# Tuning a minibinder against a DUF3126 protein

The target is a bacterial DUF3126 domain-containing protein, possibly just one domain of it. Its site spans several strands, the adjoining loops and a short helical stretch.

Target sequence: MAFEKAEIVKIQDYLQKKFGNPGITLRDRKVEDSMEVLINGEFIAVIYKDVDEGETSYDLNMSILDIDVDGE

Starting binder, a helical design of 90 residues: SARRIRRYLMIIMVLLRRGVDNPEFVGRVRATARELMEELEDLPMTERDFDELEYVIEEALEVFGGNPEVVEVLRELLRRVREERRRRAQ

Co-folded model of the target and the binder:
């Protein structure tokens, strides 16, 4: 199920507040029930929309690579 | 399963977004794609899982198609995904 425009704004605002980062944005991808999550234009994660028996939830999925952890 | 394929796809996309022209990252994309192809035969997969796999790879080909090595890796991965999908449909 695709994301609605108002829904995208709400999720983006929530993430920005939760993580304290106004640079968090969402970008469309070909798989309609998901969106890319960016920090200041850098892709970091995918958010998936799950609708089960009329209840909607969102799963934020982030893979953290060793090159990102070790390369400080 | 959806969790496994999403992890593989996420790793591939992070690496490509980070540096599609960086040989180290491209080499890791190749290794990750190989791991996915090796596991694919044994993974429980739904039609939704196959759709996601194919759509993400196709999108990556459109966005990162300027690097021939990346194209080679992604086309091989897509071919293997489609073959497995067909095999299961028999």
């Amino acid at each position: 199920m695709a994301f609605e425009k108002a829904e995208i704004v709400k999720i983006q605002d929530y993430l920005q507040k939760k993580f304290g980062n106004p640079g968090i944005t969402l970008r469309d991808r070909k798989v309609e029930d998901s969106m890319e999550v960016l920090i200041n234009g850098e892709f970091i994660a995918v958010i998936y929309k799950d609708v089960d028996e009329g209840e909607t939830s969102y799963d934020l999925n982030m893979s953290i690579l060793d090159i990102d952890v070790d390369g400080e | 399963s959806a969790r496994r394929i999403r992890r593989y796809l996420m790793i591939i996309m992070v690496l490509l977004r980070r540096g599609v022209d960086n040989p180290e990252f491209v080499g890791r994309v190749r290794a990750t794609a190989r791991e996915l192809m090796e596991e694919l035969e044994d993974l429980p997969m739904t039609e939704r899982d196959f759709d996601e796999l194919e759509y993400v790879i196709e999108e990556a080909l459109e966005v990162f198609g300027g690097n021939p090595e990346v194209v080679e890796v992604l086309r091989e991965l897509l071919r293997r995904v489609r073959e497995e999908r067909r095999r299961r449909a028999q």

Every statement about binding here, structures and outcomes alike, rests on computation rather than experiment. Each step applies one or more swaps to the best binder so far, called the current lead, and is judged against it. Swapped positions always belong to the binder.

## 1. F to Y at position 25

Binder F25, on helix 2, rests against target I67. Is tyrosine likely to gain or lose affinity?

It is predicted to gain, and the variant becomes the current lead. Y25 still meets I67, while binder E52 picks up packing against target Y48. The added hydroxyl may suit these acidic surroundings, though it shows no hydrogen bond at this step.

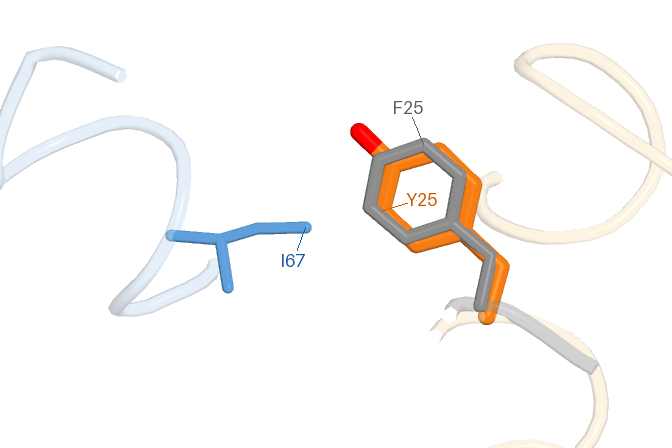
F to Y at position 25 beside target I67, with the old side chain gray, the new one orange and the target blue. Each close-up shows one of several predicted models, with close polar atoms joined by dashes; the discussion ignores those that don't recur across predictions.

## 2. V to L at position 14

On helix 1, V14 lies against target F43 and L65. Should leucine here be a priority?

Not particularly: predicted binding is about the same, so the lead stays. L14 keeps both hydrophobic partners and reaches target S63, suggesting room for a larger side chain but little reward.

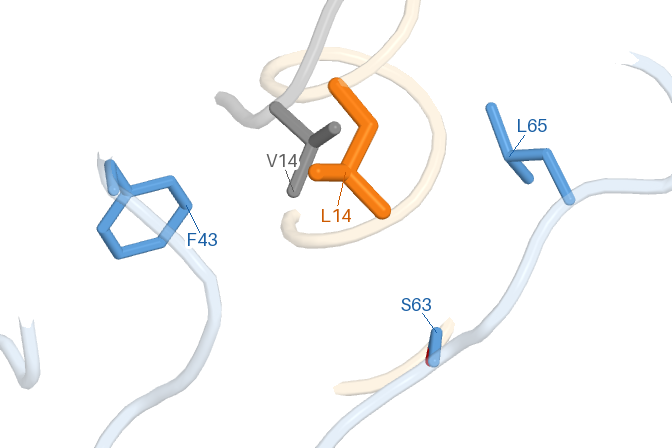
V to L at position 14, with target F43, S63 and L65.

## 3. R to N at position 18, V to L at 56, E to R at 58

R18 on helix 1 forms a salt bridge with target D68. On helix 3, V56 grazes target R29 and V31, and E58 grazes target K30. Do these swaps favor or disfavor complex formation?

They disfavor it in the model and are dropped. The variant cannot be placed on the target with confidence, so its contacts are unknown. Losing the bridge or putting arginine near K30 could be responsible.

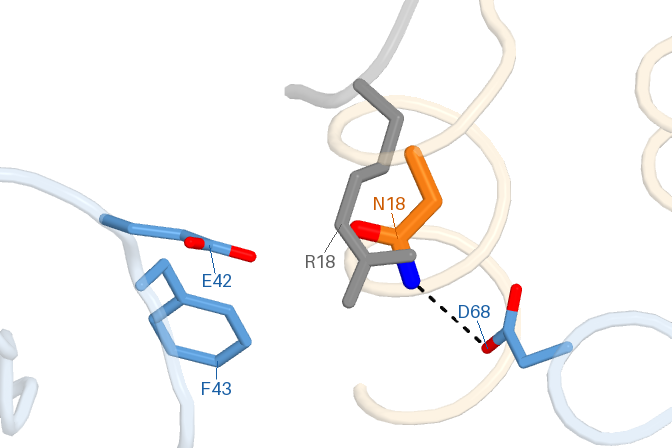
R to N at position 18, with target E42, F43 and D68.

## 4. R to P at position 3, V to L at 14, E to R at 24

Neither R3 on helix 1 nor E24 on helix 2 touches the target consistently, while V14 meets target F43 and L65. Does this variant bind less well than the current lead?

No, it is predicted to bind better, and all three swaps carry forward. L14 again adds target S63, and R24 forms a salt bridge with target E72. Since leucine alone changed little, the charge reversal is a plausible contributor, but its effect is not isolated.

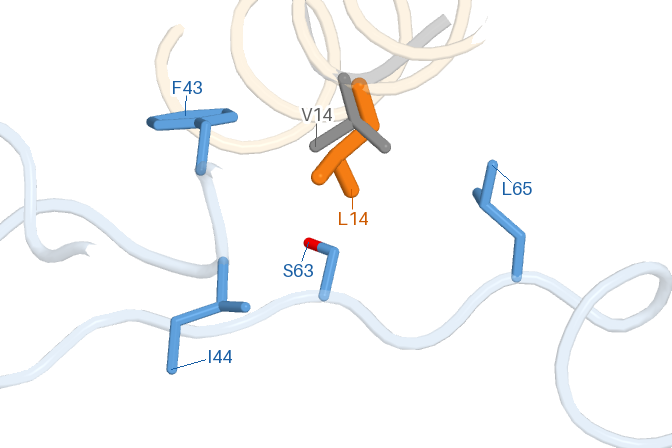
V to L at position 14, with target F43, I44, S63 and L65.

## 5. Y to D at position 55

Y55 on helix 3 leans on the target loop at K30 and V31. What is the verdict on aspartate?

Neutral, by prediction, and the lead is unchanged. D55 keeps only K30, which gains a salt bridge with binder E58 and a backbone hydrogen bond with binder E59. These polar contacts may offset the lost ring.

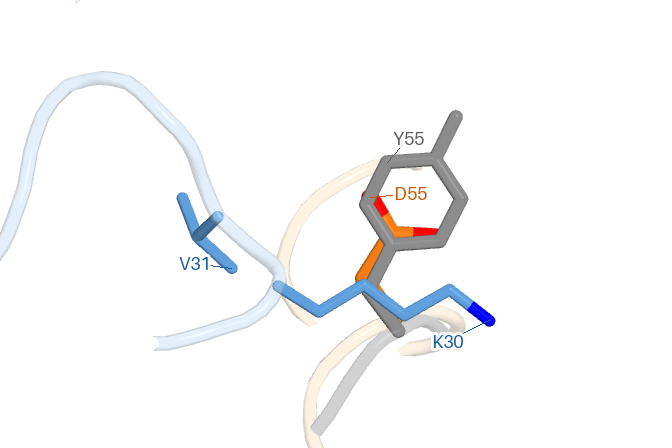
Y to D at position 55, with target K30 and V31.

## 6. R to Y at position 48, E to Y at 58, E to A at 62

Along helix 3, R48 pairs with target D33 and E62 with target K30, which E58 only brushes. Do these swaps improve affinity?

No, predicted affinity drops sharply, and they are discarded. Y48 hardly reaches D33, while Y58 and A62 make no lasting contact. Removing charge pairs along this helix probably outweighs the contacts gained on helix 1, though no single swap can be blamed.

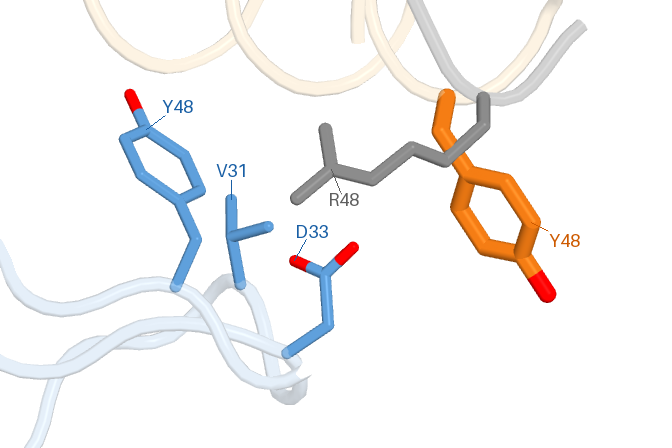
R to Y at position 48, with target V31, D33 and Y48.

## 7. M to V at position 10

M10 on helix 1 stretches across target F43, A45, V46 and S63. Is valine likely to gain or lose affinity?

A gain is predicted, making this the current lead. V10 sits against target V46 and N61, and binder R6 gains salt bridges to target D50 and D59, although binder R24 and E62 lose theirs. The shorter side chain may let the helix settle better on the strands.

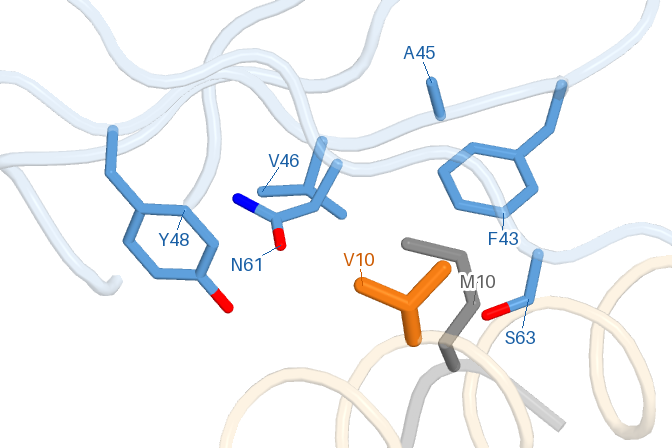
M to V at position 10, with target F43, A45, V46, Y48, N61 and S63.

## 8. R to E at position 18, R to K at 28

R18 now bridges to target E42 and D68 and hydrogen-bonds to the backbone of target F43. R28 on helix 2 pairs with target D66. Should this variant be a priority to make?

No, predicted binding falls steeply, so the lead stays. E18 faces the like charge of E42, and K28 lies against target L65 without the D66 bridge. Repulsion and lost charge pairing probably both contribute.

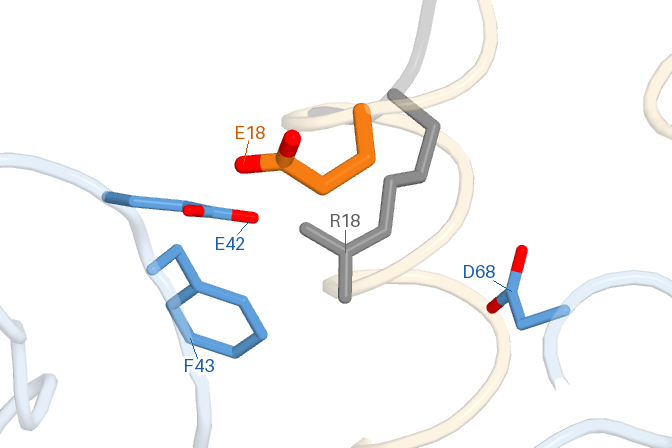
R to E at position 18, with target E42, F43 and D68.

## 9. R to K at position 17, Y to L at 25, R to Y at 48

R17 on helix 1 pairs with target E36 and covers target F43, near the target's like-charged R27. Y25 now touches target L65 and I67 and hydrogen-bonds to D68. R48 bridges to target D33 and touches target Y48. Is complex formation favored or disfavored?

Strongly disfavored, the model says, and the swaps are set aside. K17 keeps arginine's contacts, but L25 retains only I67, and the new tyrosine merely skims target E32. That points toward positions 25 and 48 without separating them.

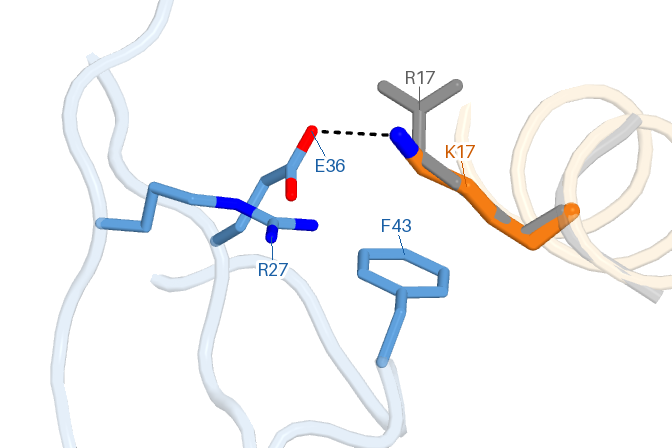
R to K at position 17, with target R27, E36 and F43.

## 10. R to L at position 6, R to H at 28, R to Y at 48

R6 on helix 1 bridges to target D50 and D59 and lies against target Y48 and N61. R28 and R48 pair with target D66 and D33, respectively. Does the variant bind less well than the current lead?

Yes, far less well by prediction, so it is dropped. L6 keeps the packing, H28 touches target L65 and hydrogen-bonds to D66, and the new tyrosine grazes target V31. None retains a salt bridge, suggesting that neutral contacts substitute poorly here.

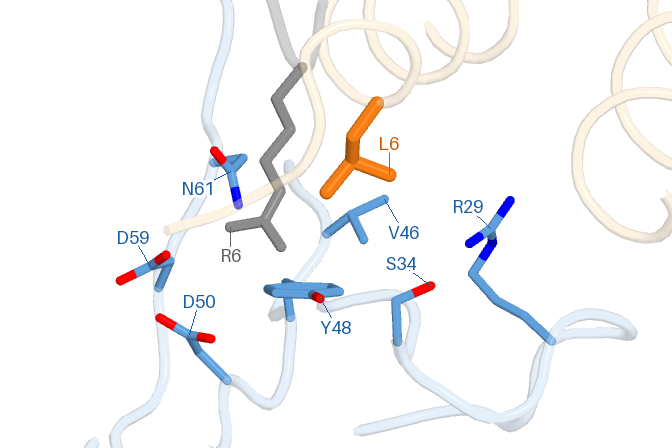
R to L at position 6, with target residues including Y48, D50, D59 and N61.

## 11. R to N at position 7, L to S at 16

On helix 1, R7 only brushes target S63, and L16 has no regular partner on the target. What is the verdict on this pair?

Beneficial in the model, and both swaps join the lead. N7 lightly touches target N61 and S63, S16 stays out of contact, and binder R6 loses its packing on N61. The contacts do not explain the gain.

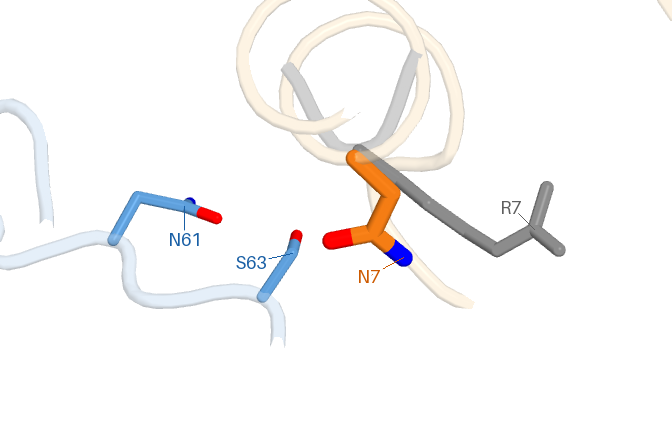
R to N at position 7, with target N61 and S63.

## 12. A to S at position 2, I to L at 5, L to I at 9

A2, just before helix 1, and I5, within it, make no sustained target contact, while L9 skims target Y48. Do these swaps improve affinity?

Yes, computed affinity improves, and all three are kept. S2 and L5 remain off the interface, and I9 just reaches target R29 and Y48. A subtle shift of the helix is possible, but the contacts offer no clear cause.

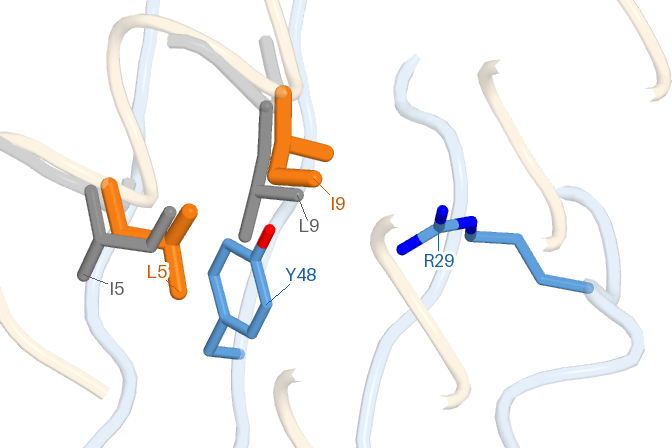
L to I at position 9 and I to L at position 5, with target R29 and Y48.

## 13. P to A at position 3, L to Y at 14, R to Q at 17

P3 grazes target N61, L14 meets target F43 and S63, and R17 pairs with target E36 while covering F43. Is this variant likely to gain or lose affinity?

Probably neither: predicted affinity holds, as does the lead. A3 loses touch, Y14 packs against target F43, L65 and D68 and hydrogen-bonds to D68, and Q17 keeps F43 while hydrogen-bonding to target R27 and E36. The new bonds may balance the lost salt bridges, including that of binder R18 to D68.

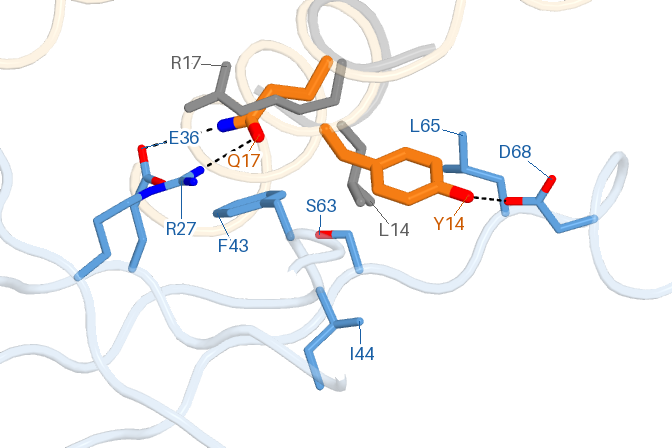
L to Y at position 14 and R to Q at position 17, with target residues including R27, E36, F43, L65 and D68.

## 14. I to F at position 9

I9 makes only glancing contact with target R29 and Y48. Does phenylalanine deserve priority?

Not especially, since modelled binding is about unchanged, and the lead keeps isoleucine. F9 only brushes Y48, and binder E52 stops packing there. This edge position seems to gain little from a ring.

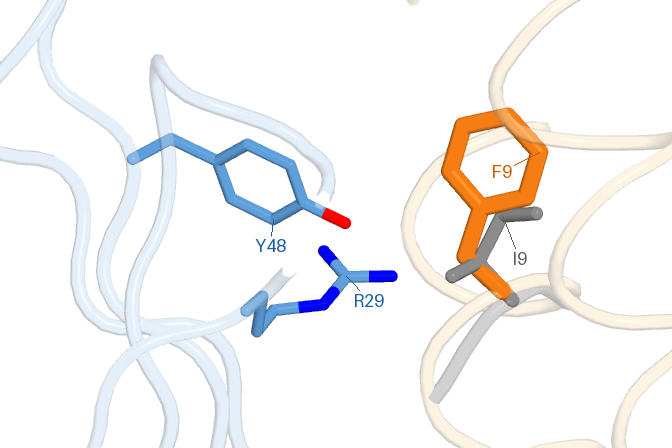
I to F at position 9, with target R29 and Y48.

## 15. I to W at position 9, R to S at 18, R to L at 28

I9 skims target R29 and Y48, R18 bridges to target E42 and D68, and R28 to target D66. Do the swaps favor or disfavor the complex?

They are predicted to disfavor it heavily and are not kept. W9 packs against and hydrogen-bonds to Y48, L28 rests on target I67, and S18 loses contact. The added packing apparently cannot replace the missing salt bridges.

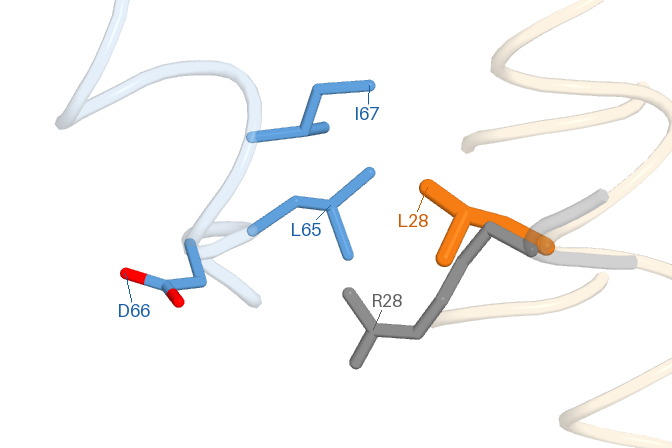
R to L at position 28, with target L65, D66 and I67.

## 16. R to E at position 6

R6 lies on target Y48 and pairs with target D50 and D59. Does the glutamate variant bind less well than the current lead?

Yes, it is predicted to bind less well, so arginine stays. E6 still touches Y48 but loses the bridges and brings negative charge near D59. This lone swap is good evidence that charge matters here.

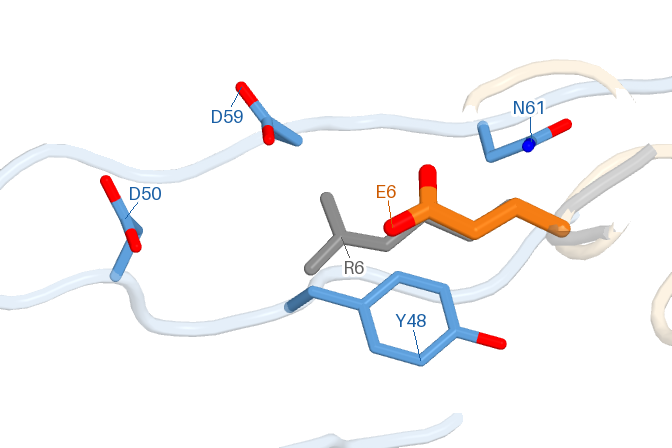
R to E at position 6, with target Y48, D50, D59 and N61.

## 17. N to S at position 7

N7 now hydrogen-bonds to target S63. What is the verdict on serine?

The prediction is neutral, and asparagine remains. The shorter S7 scarcely reaches S63, so that hydrogen bond probably contributes little.

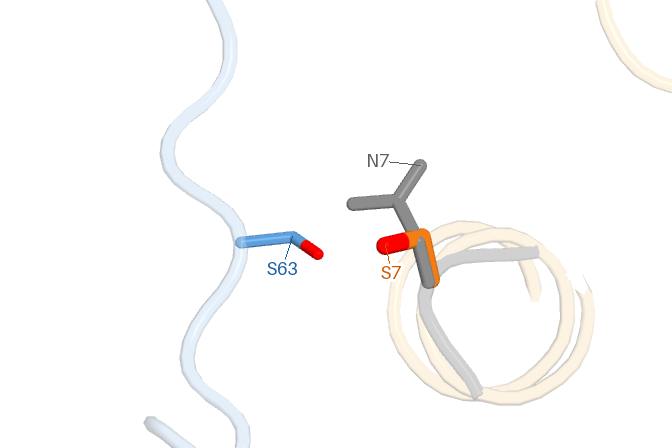
N to S at position 7, with target S63.

## 18. R to Q at position 28, R to Y at 48

R28 forms a salt bridge with target D66, as R48 does with target D33. Does replacing both improve affinity?

No, predicted affinity drops, and the lead stands. Q28 finds no stable partner, while the tyrosine lies against target V31 and D33 and hydrogen-bonds to the D33 backbone. Those contacts seem not to repay the lost charge pairs.

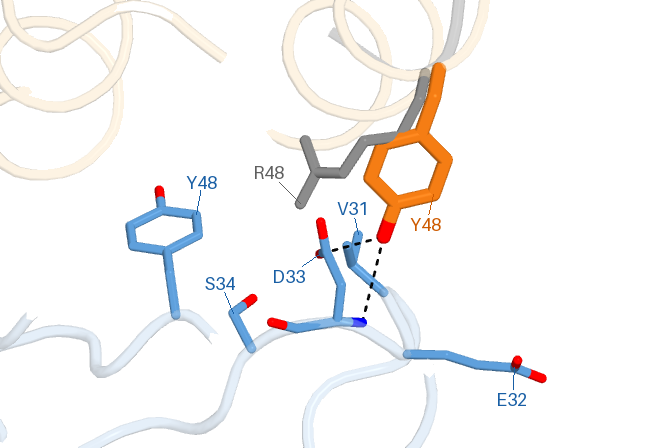
R to Y at position 48, with target V31, E32, D33, S34 and Y48.

## The resulting design

The overall best is the lead from step 12, which combines the swaps of steps 1, 4, 7, 11 and 12. It is predicted to bind far better than the starting binder, and its interface is modelled with confidence.

Final sequence: SSPRLRNYIVIIMLLSRRGVDNPRYVGRVRATARELMEELEDLPMTERDFDELEYVIEEALEVFGGNPEVVEVLRELLRRVREERRRRAQ

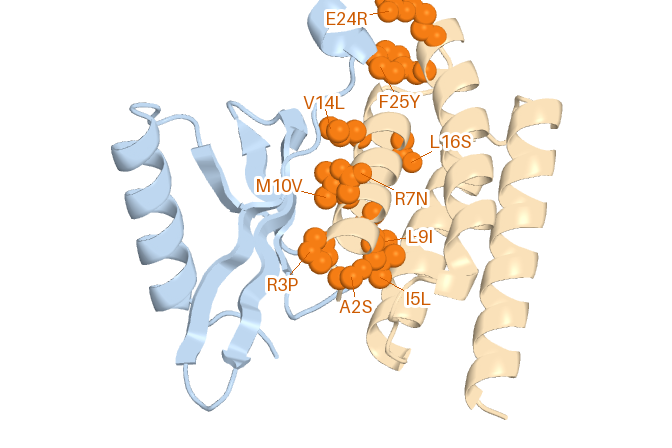
The whole final complex, with the target pale blue, the binder pale orange and side chains that differ from the start as orange spheres.

## What this target wants

The predictions favor a hydrophobic center ringed by positive charge. Binder V10, I11, M13, L14 and L15 together cover target F43, V46 and L65. Compact valine is preferred to methionine at position 10, while position 14 tolerates several sizes. At position 25, tyrosine is favored over phenylalanine, and it ends up against target L65 and I67 with a hydrogen bond to D68.

Around that center, binder arginines meet target acids: R6 with D50 and D59, R17 with E36, R18 with E42 and D68, R24 with D70, R28 with D66, and R48 with D33. Only R6 is tested alone, and R17 appears replaceable. Binder E52 supplies the opposite charge for target R29. Positions 7, 9 and 55 each accept a substitute with little predicted effect.

The predictions argue against placing acids at positions 6 or 18, and against trading the arginines at 6, 18, 28 and 48 for packing. Every variant lacking any of those four is predicted to bind less well.